The starting design is a 76-residue minibinder against UDP-3-O-acyl-N-acetylglucosamine deacetylase (LpxC), an enzyme of bacterial lipid A synthesis.

Target sequence: MIKQRTLKRIVQATGVGLHTGKKVTLTLRPAPANTGVIYRRTDLNPPVDFPADAKSVRDTMLCTCLVNEHDVRISTVEHLNAALAGLGIDNIVIEVNAPEIPIMDGSAAPFVYLLLDAGIDELNCAKKFVRIKETVRVEDGDKWAEFKPYNGFSLDFTIDFNHPAIDSSNQRYAMNFSADAFMRQISRARTFGFMRDIEYLQSRGLCLGGSFDCAIVVDDYRVLNEDGLRFEDEFVRHKMLDAIGDLFMCGHNIIGAFTAYKSGHALNNKLLQAVLAKQEAWEYVTFQDDAELPLAFKAPSAVLA

Starting binder: GKLIVDLKNMSREELIELLDYILDNYPLNEDSGFDISQSIRFFRPEIEDDYSDDDMRDLLIFLMDFDDIDYEIINQ

This is the structural model for those sequences.
């Protein structure tokens, strides 16, 4: 039986809130089978929970935040959610003492390290996957995203960034997902922003945590970060990282082929909701034997020994 | 369509309505990790309470300068 996953132990980290610029304490807790992913604001009294499931996402999903029925929000969830998807963590409670998850370096890599430090525990309950059974496609102008049936998880993402620092050959990335591939190829890819935007917003008391430490920073011509890019194609890799996180908002790893052109958080979420609303397009599946499990979701054999 | 605005003569309420209109109708660098619209929405109460009318006008000009907003300021 392929089992649901949680953490072995509680772990804690601190970071900077992108919006507030303030110190944020993040605590990750093990959770029982069938808990799912729960974000919790502990700065409120009583604390407020934000379950990451399909219903919680439907009406108020800004892909970077979760909103409850009282318009209470938790922001900047996308990169942590991508790390959870990458490691296949089904059950976890994520506590923060602020209205936002810390931005860290603007990638998923710090969260991957934190989850690995916590350790991964298996629960005596079958892990559910969402299997795509039919092609589903969504569009917004010339932008589109789709799922197709596929015995694995593949992603193919194209951007169209008109910027001198982004060569035309670095605007598409495709991969067959695995935890190892995610960690090595995707998790370190940072978000990006323009220096002009950061400077202006900060002069107005906004985006106070924005810095070279939390993003690729560009001007009109070049990357300004002293050490440059982590990958030649870091921009499209980060868009794929975001898509992995956005798709995991359903609370399950997905078996299917994802293809996107100029997509972003909103269109990725629109695709996810379109899939889930069309009951014939998907199904829950479990696996009794590792031999039946798609390669995408097998544990890395060499790292865990 | 071109957005025509009379920033100098707009009341505070009209400036706030214009802000909401821009945030709701324009993508505002949606590909950036510094999502301007979410940053403004995160701090919306503080903007309404603490910005002067001139601070609000400066913010609105900044937002309208993105490539996907075609605008003209009249009666300057």
């Amino acid at each position: 039986m392929i089992k649901q996953r949680t953490l072995k132990r509680i772990v804690q980290a601190t970071g900077v809130g992108l919006h507030t610029g303030k110190k944020v304490t993040l605590t990750l807790r093990p959770a029982p089978a069938n808990t799912g992913v729960i974000y919790r604001r502990t700065d409120l009294n009583p604390p407020v929970d934000f379950p990451a499931d399909a219903k919680s996402v439907r009406d108020t999903m800004l892909c970077t935040c979760l909103v409850n029925e009282h318009d209470v929000r938790i922001s900047t969830v996308e990169h942590l959610n991508a790390a959870l998807a990458g490691l296949g963590i089904d059950n976890i409670v994520i506590e923060v003492n602020a209205p936002e998850i810390p931005i860290m370096d603007g990638s998923a890599a710090p969260f991957v390290y934190l989850l690995l430090d916590a350790g991964i525990d298996e629960l005596n309950c079958a892990k559910k996957f969402v299997r795509i059974k039919e092609t589903v496609r969504v569009e917004d102008g010339d932008k589109w995203a789709e799922f197709k049936p596929y015995n694995g998880f593949s992603l193919d993402f194209t951007i169209d960034f008109n910027h001198p620092a982004i060569d035309s050959s670095n605007q598409r990335y495709a991969m067959n997902f695995s935890a190892d591939a995610f960690m090595r190829q995707i998790s370190r890819a940072r978000t990006f922003g323009f220096m002009r935007d950061i400077e202006y917003l900060q002069s107005r008391g906004l985006c106070l945590g924005g810095s070279f430490d939390c993003a690729i920073v560009v001007d009109d011509y070049r990357v300004l970060n002293e050490d440059g890019l982590r990958f030649e194609d870091e921009f499209v890799r980060h868009k794929m990282l975001d898509a992995i996180g956005d798709l995991f908002m359903c609370g399950h790893n997905i078996i299917g082929a994802f293809t996107a052109y100029k997509s972003g958080h909103a269109l990725n979420n629109k695709l996810l909701q379109a899939v889930l609303a069309k009951q014939e397009a998907w199904e829950y599946v479990t696996f009794q034997d590792d031999a039946e499990l798609p390669l995408a979701f097998k544990a890395p054999s060499a790292v865990l020994a | 369509g071109k957005l025509i605005v009379d920033l100098k003569n707009m009341s505070r309420e009209e400036l706030i309505e214009l802000l909401d209109y821009i945030l709701d109708n324009y993508p505002l660098n949606e590909d950036s990790g510094f999502d301007i619209s979410q940053s403004i929405r995160f701090f919306r109460p503080e903007i309404e309470d603490d910005y002067s009318d001139d601070d609000m006008r400066d913010l609105l000009i900044f937002l309208m300068d993105f490539d996907d907003i075609d605008y003209e300021i009249i009666n300057q």

A binder loop runs past target Phe192, setting binder Phe34 among hydrophobic residues that include target Leu18, Ile198 and Cys207. The binder's second helix lays Phe42 and Phe43 against target His19 and Thr20, while its third helix meets target Tyr200. All structures and outcomes here come from computation, not experiment.

Each variant mutates the incumbent, the best binder so far. Residues belong to the binder unless marked as the target's.

## Variant 1

Could you check whether phenylalanine 34 to leucine, phenylalanine 42 to aspartate, tyrosine 51 to phenylalanine and aspartate 58 to glutamate give the target a stronger partner than the incumbent?

Prediction: No, a far weaker one. The variant has no reliable pose, so only the old contacts offer clues. Aspartate replaces a ring that rests on target His19, Thr20 and Pro99, and Phe51 lacks the hydroxyl that bonds to the backbone of target Arg204. Either loss could matter.

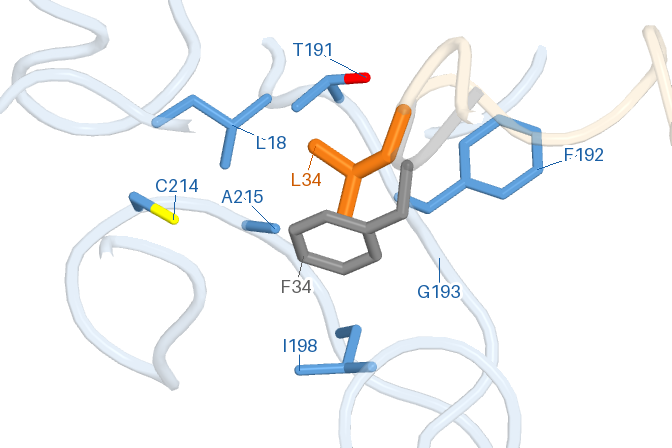
Phenylalanine 34 to leucine near target Leu18, Phe192 and Ile198, with the old side chain gray, the new one orange and target residues blue. The close-ups each come from a single predicted structure, whose polar contacts are dashed; some don't hold up in repeat predictions, and the text doesn't count them.

## Variant 2

Does phenylalanine 34 to methionine reduce the binder's affinity for the target?

Prediction: Yes, modelled affinity drops, and no dependable pose emerges. Methionine is hydrophobic too, but its flexible chain may hold the loop less firmly against target Leu18, Phe192 and Cys207.

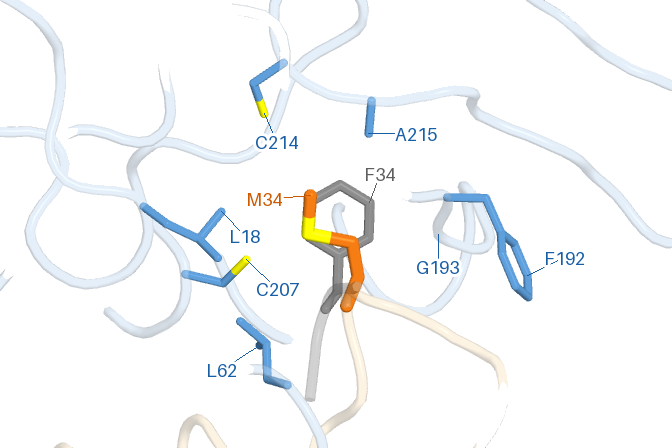
Phenylalanine 34 to methionine beside target Leu18, Phe192 and Cys207.

## Variant 3

Where does the variant with glutamine 38 to phenylalanine, aspartate 55 to arginine, leucine 59 to arginine and phenylalanine 62 to leucine land relative to the incumbent?

Prediction: Far below it, with its placement uncertain. Phenylalanine cannot keep Gln38's hydrogen bond to target Thr64, and position 62 loses the ring that meets target Tyr200. The new third-helix arginines may also repel target Arg204.

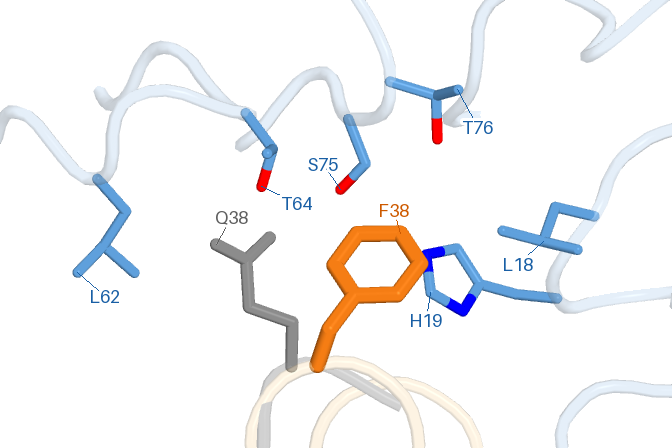
Glutamine 38 to phenylalanine, overlaid on the earlier pose near target His19, Leu62 and Thr64.

## Variant 4

Should I prioritize glutamate 30 to aspartate, glutamine 38 to glutamate, serine 39 to valine and phenylalanine 62 to tyrosine when choosing which binders to make?

Prediction: Yes, computed binding rises sharply, and this becomes the incumbent. Val39 trades serine's hydrogen bond to the target backbone for packing against target His19, Leu201 and Cys207, a largely nonpolar patch. Tyr62 stays on target Tyr200 and adds a hydrogen bond to target Asp197, while Asp30 keeps the salt bridge to target Lys143.

Together the mutations apparently outweigh several losses, including position 38's hydrogen bond to target Thr64 and Asp31's salt bridge to target Lys239.

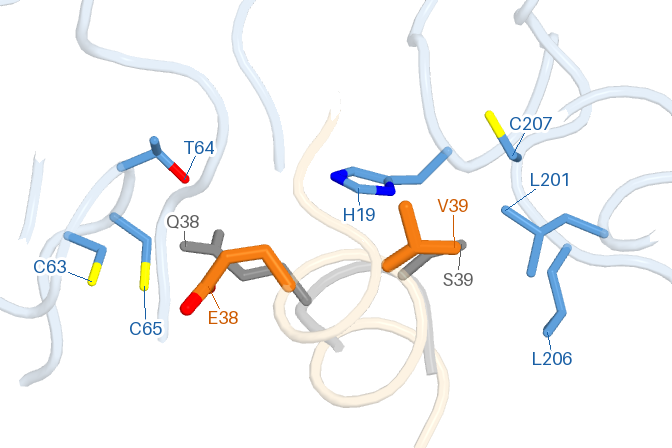
Glutamine 38 to glutamate and serine 39 to valine, with target His19, Thr64, Leu201 and Cys207.

## Variant 5

Could you check whether phenylalanine 66 to leucine gives the target a stronger partner than the incumbent?

Prediction: No, an equivalent one, so Phe66 stays. Either side chain at this loop position only grazes target Asp197, which suggests the ring contributes little.

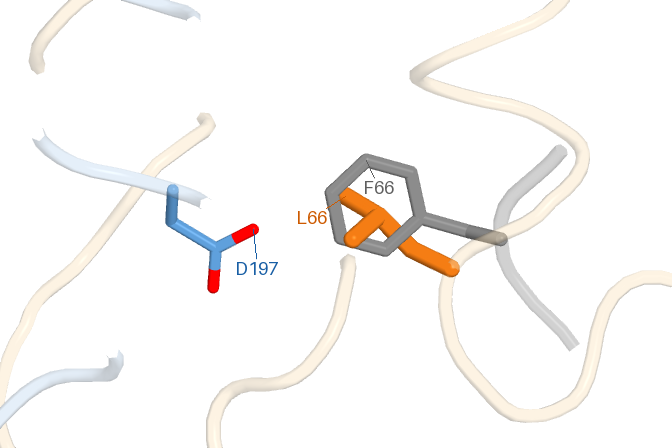
Phenylalanine 66 to leucine beside target Asp197.

## Variant 6

Does serine 32 to alanine reduce the binder's affinity for the target?

Prediction: No, expected affinity stays about level, and the mutation is not kept. Alanine preserves the loop's contact with target Phe192, and its backbone bonds to target Lys239. The serine hydroxyl seems dispensable.

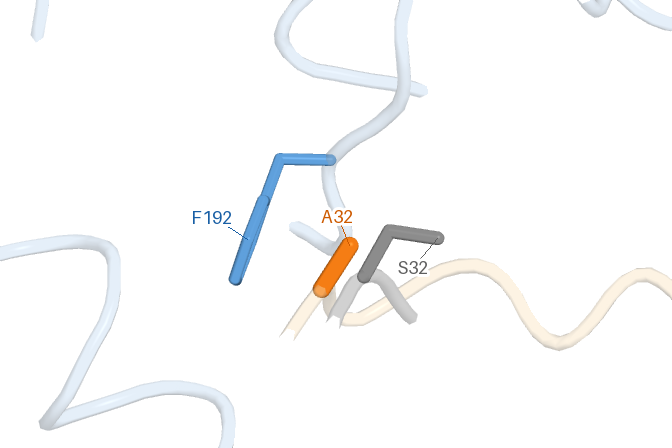
Serine 32 to alanine beside target Phe192.

## Variant 7

Where do isoleucine 36 to arginine, aspartate 55 to asparagine, leucine 59 to threonine and phenylalanine 66 to tryptophan put the binder relative to the incumbent?

Prediction: Far below it, without a trustworthy pose. In the incumbent, Asp55 forms a salt bridge with target Arg204, which neutral asparagine cannot reproduce. A long arginine may also fit poorly where Ile36 rests against target Asp197, despite the complementary charge.

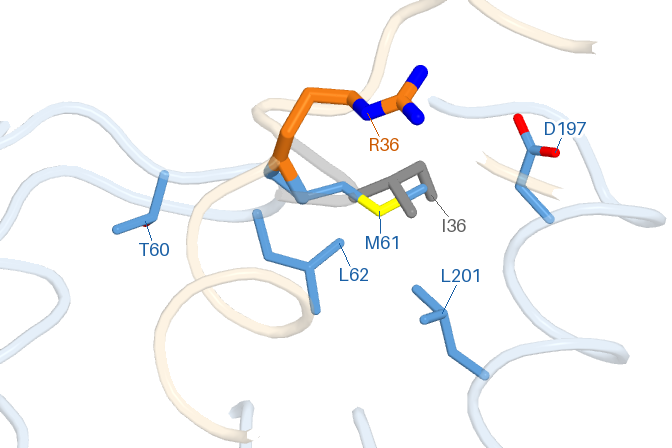
Isoleucine 36 to arginine, with target Leu62, Asp197 and Leu201.

## Variant 8

Should I prioritize a binder with aspartate 30 to alanine, isoleucine 36 to phenylalanine, phenylalanine 42 to valine and leucine 59 to asparagine?

Prediction: No, computed binding falls steeply, and the pose is unresolved. Alanine gives up Asp30's salt bridge to target Lys143. Valine is probably too small to span the surface Phe42 covers, formed by target His19, Thr20, Ser75, Pro99 and Glu100.

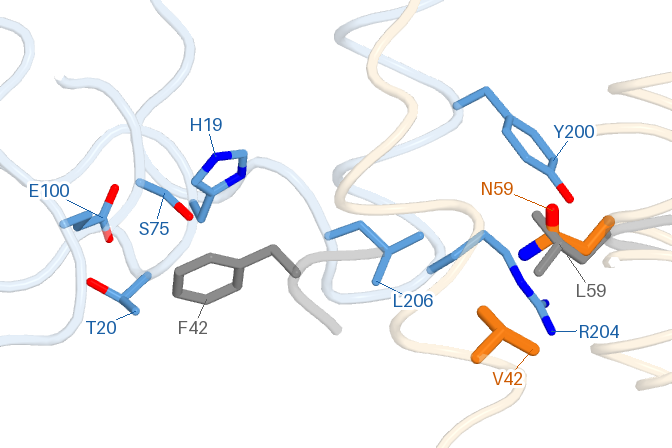
Phenylalanine 42 to valine and leucine 59 to asparagine, overlaid on the earlier pose near target His19, Thr20 and Tyr200.

## Variant 9

Could you check whether phenylalanine 34 to proline, isoleucine 36 to lysine, glutamate 38 to leucine and phenylalanine 42 to arginine make a stronger partner than the incumbent?

Prediction: No, a much weaker one that cannot be placed reliably. The incumbent's Phe34 shares a backbone hydrogen bond with target Phe192, which proline, rigid and lacking an amide hydrogen, could disrupt. The Phe42 ring is also gone, so the cause remains open.

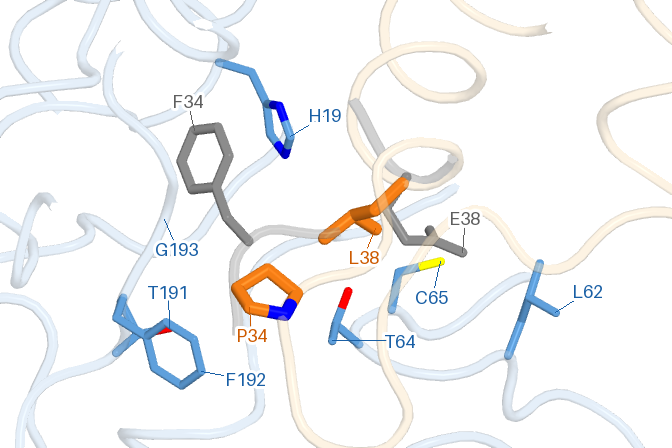
Phenylalanine 34 to proline and glutamate 38 to leucine, overlaid on the earlier pose near target Thr64 and Phe192.

## Variant 10

Does phenylalanine 43 to histidine reduce the binder's affinity for the target?

Prediction: No, it raises the modelled affinity, and His43 joins the incumbent. This second-helix position still lies against target His19 and Leu206, but now also hydrogen bonds to the backbone of target His19 and Cys207. Histidine probably suits the site because it keeps a flat ring while adding nitrogens that can pair with backbone groups.

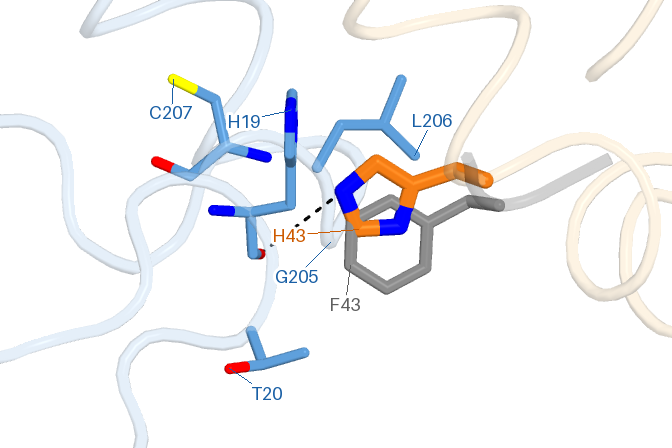
Phenylalanine 43 to histidine among target His19, Leu206 and Cys207.

## Variant 11

Where does the variant with proline 27 to histidine, serine 32 to alanine, isoleucine 36 to valine and isoleucine 40 to valine land relative to the incumbent?

Prediction: Above it, and all four mutations carry forward. Whereas Pro27 hardly reaches the target, His27 meets target Cys63 and Ala266. Position 32 shifts from target Phe192 to target Phe161, and Asp30 gains contacts with target Gly264 and His265. Both valines make only light contact.

Since Ala32 was neutral alone on an earlier incumbent, the gain may reflect a reseating of the whole loop.

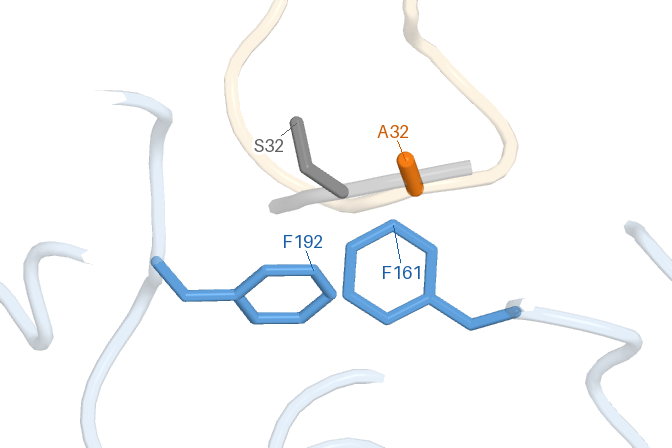
Serine 32 to alanine, with target Phe161 and Phe192.

## Variant 12

Should I prioritize making the binder with aspartate 30 to glutamate, valine 39 to alanine, histidine 43 to phenylalanine and aspartate 58 to glutamate?

Prediction: No, expected binding falls a long way. Phe43 surrenders histidine's hydrogen bonds, reversing an earlier gain, and Ala39 scarcely reaches the patch that valine fills. The longer Glu30 bonds to the backbone of target Gly264 instead of target His265 and Ala266. Glu58 keeps the salt bridge to target Arg204 but loses its hydrogen bonding to target Tyr200.

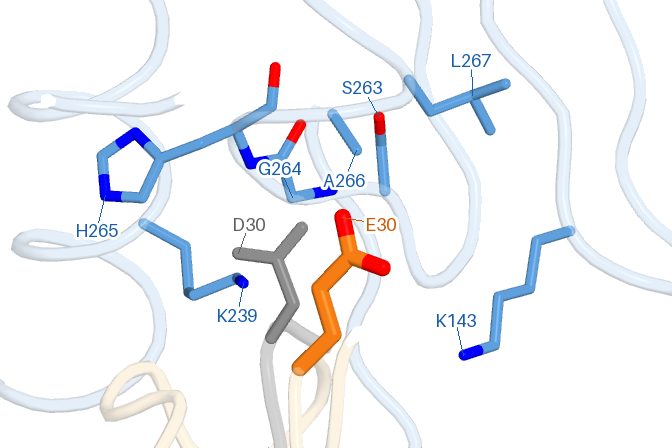
Aspartate 30 to glutamate near target Lys239, Gly264, His265 and Ala266.

## Variant 13

Could you check whether phenylalanine 34 to valine gives the target a stronger partner than the incumbent?

Prediction: No, a comparable one, and Phe34 remains. Valine loses the ring's packing against target Gly193, Leu201 and Cys207 but retains the backbone hydrogen bond to target Phe192. Backbone placement may therefore matter more than bulk. Branched valine might support it better than methionine, though those mutations were made on different incumbents.

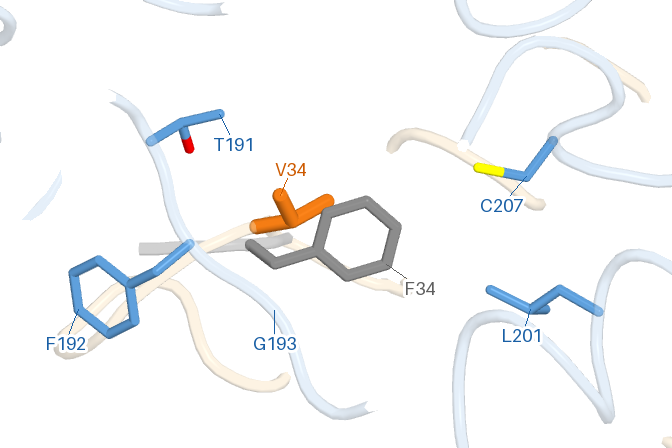
Phenylalanine 34 to valine beside target Phe192, Leu201 and Cys207.

## Variant 14

Do alanine 32 to leucine, arginine 41 to tyrosine, glutamate 46 to aspartate and tyrosine 62 to phenylalanine reduce the binder's affinity?

Prediction: Yes, computed affinity declines. Phe62 cannot make tyrosine's hydrogen bond to target Asp197, and His27 leaves target Cys63. Yet Leu32 adds packing against target Phe192 and Phe194, and Tyr41 bonds to target Arg73. Position 46 has no lasting contact either way. These mixed changes do not clearly explain the decline.

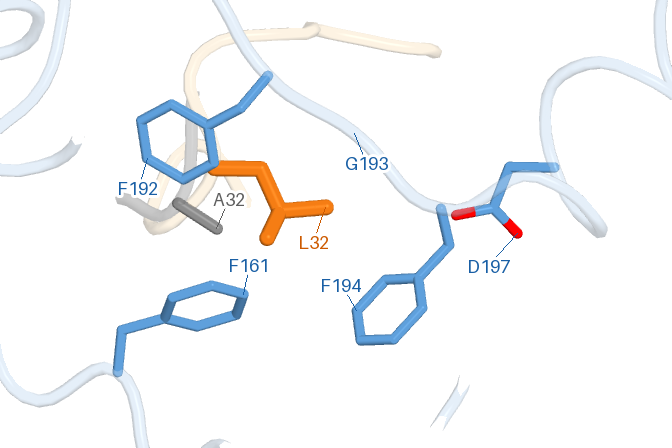
Alanine 32 to leucine among target Phe161, Phe192 and Phe194.

## Variant 15

Where do aspartate 31 to tyrosine, glutamate 38 to tyrosine, histidine 43 to serine and tyrosine 62 to glutamate leave the binder relative to the incumbent?

Prediction: Far below it, with no settled pose. All four replaced residues make polar contacts: Asp31 with target Lys143, Glu38 with target Thr64, His43 with the target backbone and Tyr62 with target Asp197. Glu62 may also be repelled by that aspartate.

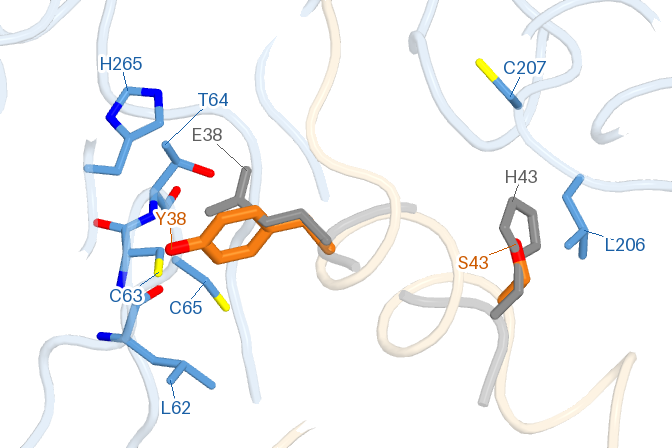
Glutamate 38 to tyrosine and histidine 43 to serine, overlaid on the earlier pose near target Cys63, Thr64 and Leu206.

## Variant 16

Should I prioritize glycine 33 to phenylalanine, phenylalanine 34 to methionine, valine 36 to serine and arginine 41 to glutamate when choosing what to make?

Prediction: No, modelled binding falls heavily. Phe33 reaches target Leu18 and Ala215 and takes over position 34's backbone bond to target Phe192. Met34 meets target Ile198 and Cys207, Ser36 touches target Leu201, and Glu41 forms a salt bridge with target Arg73. However, His27 loses target Cys63 and Asp30 loses target His265. A displaced loop may be responsible, although the contacts alone do not explain so large a fall.

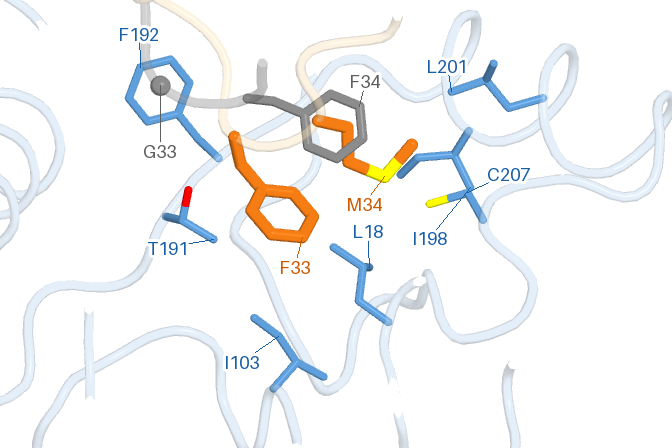
Glycine 33 to phenylalanine and phenylalanine 34 to methionine, with target Leu18, Phe192, Ile198 and Cys207.

## What the target wants

The best design overall is variant 11, predicted to bind far better than the start. It accumulates His27, Asp30, Ala32, Val36, Glu38, Val39, Val40, His43 and Tyr62.

Final binder: GKLIVDLKNMSREELIELLDYILDNYHLNDDAGFDVSEVVRFHRPEIEDDYSDDDMRDLLIYLMDFDDIDYEIINQ

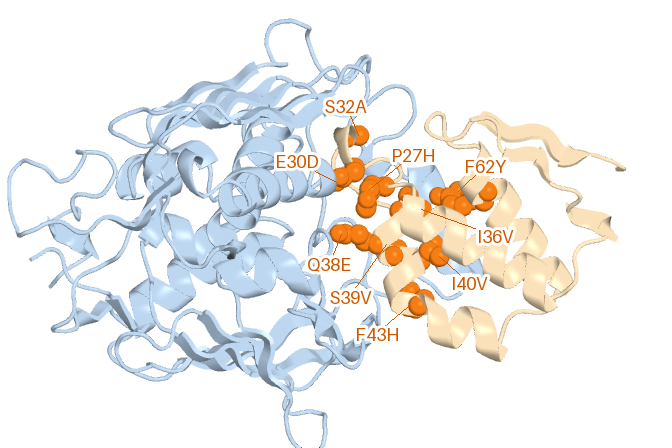
The whole final complex, with the target pale blue, the binder pale orange and side chains that differ from the start as orange spheres.

In the binder's loop, the predictions favor His27 against target Cys63 and Ala266, a short acidic Asp30 at the backbone of target His265 and Ala266, and Asp31 paired with target Lys143. Position 34 accepts phenylalanine or valine, both of which keep the backbone bond to target Phe192.

On the second helix, they favor a compact hydrophobic Val39, a broad aromatic Phe42 and a hydrogen-bonding ring at His43, all gathered around target His19, with Glu38 bonding to target Thr64. On the third, they favor Asp55 and Asp58 facing target Arg204, and Tyr62 linking target Asp197 and Tyr200. Only His43 shows a predicted gain in isolation; most other preferences are inferred from grouped mutations and contacts.

The predictions argue against methionine at 34, and against combinations that put bulk at 33, strip the ring from 42, shrink Val39 or remove the acidic partners of target Lys143 and Arg204. Extra contacts appear to be a poor trade when they disturb the hydrogen bonds already in place.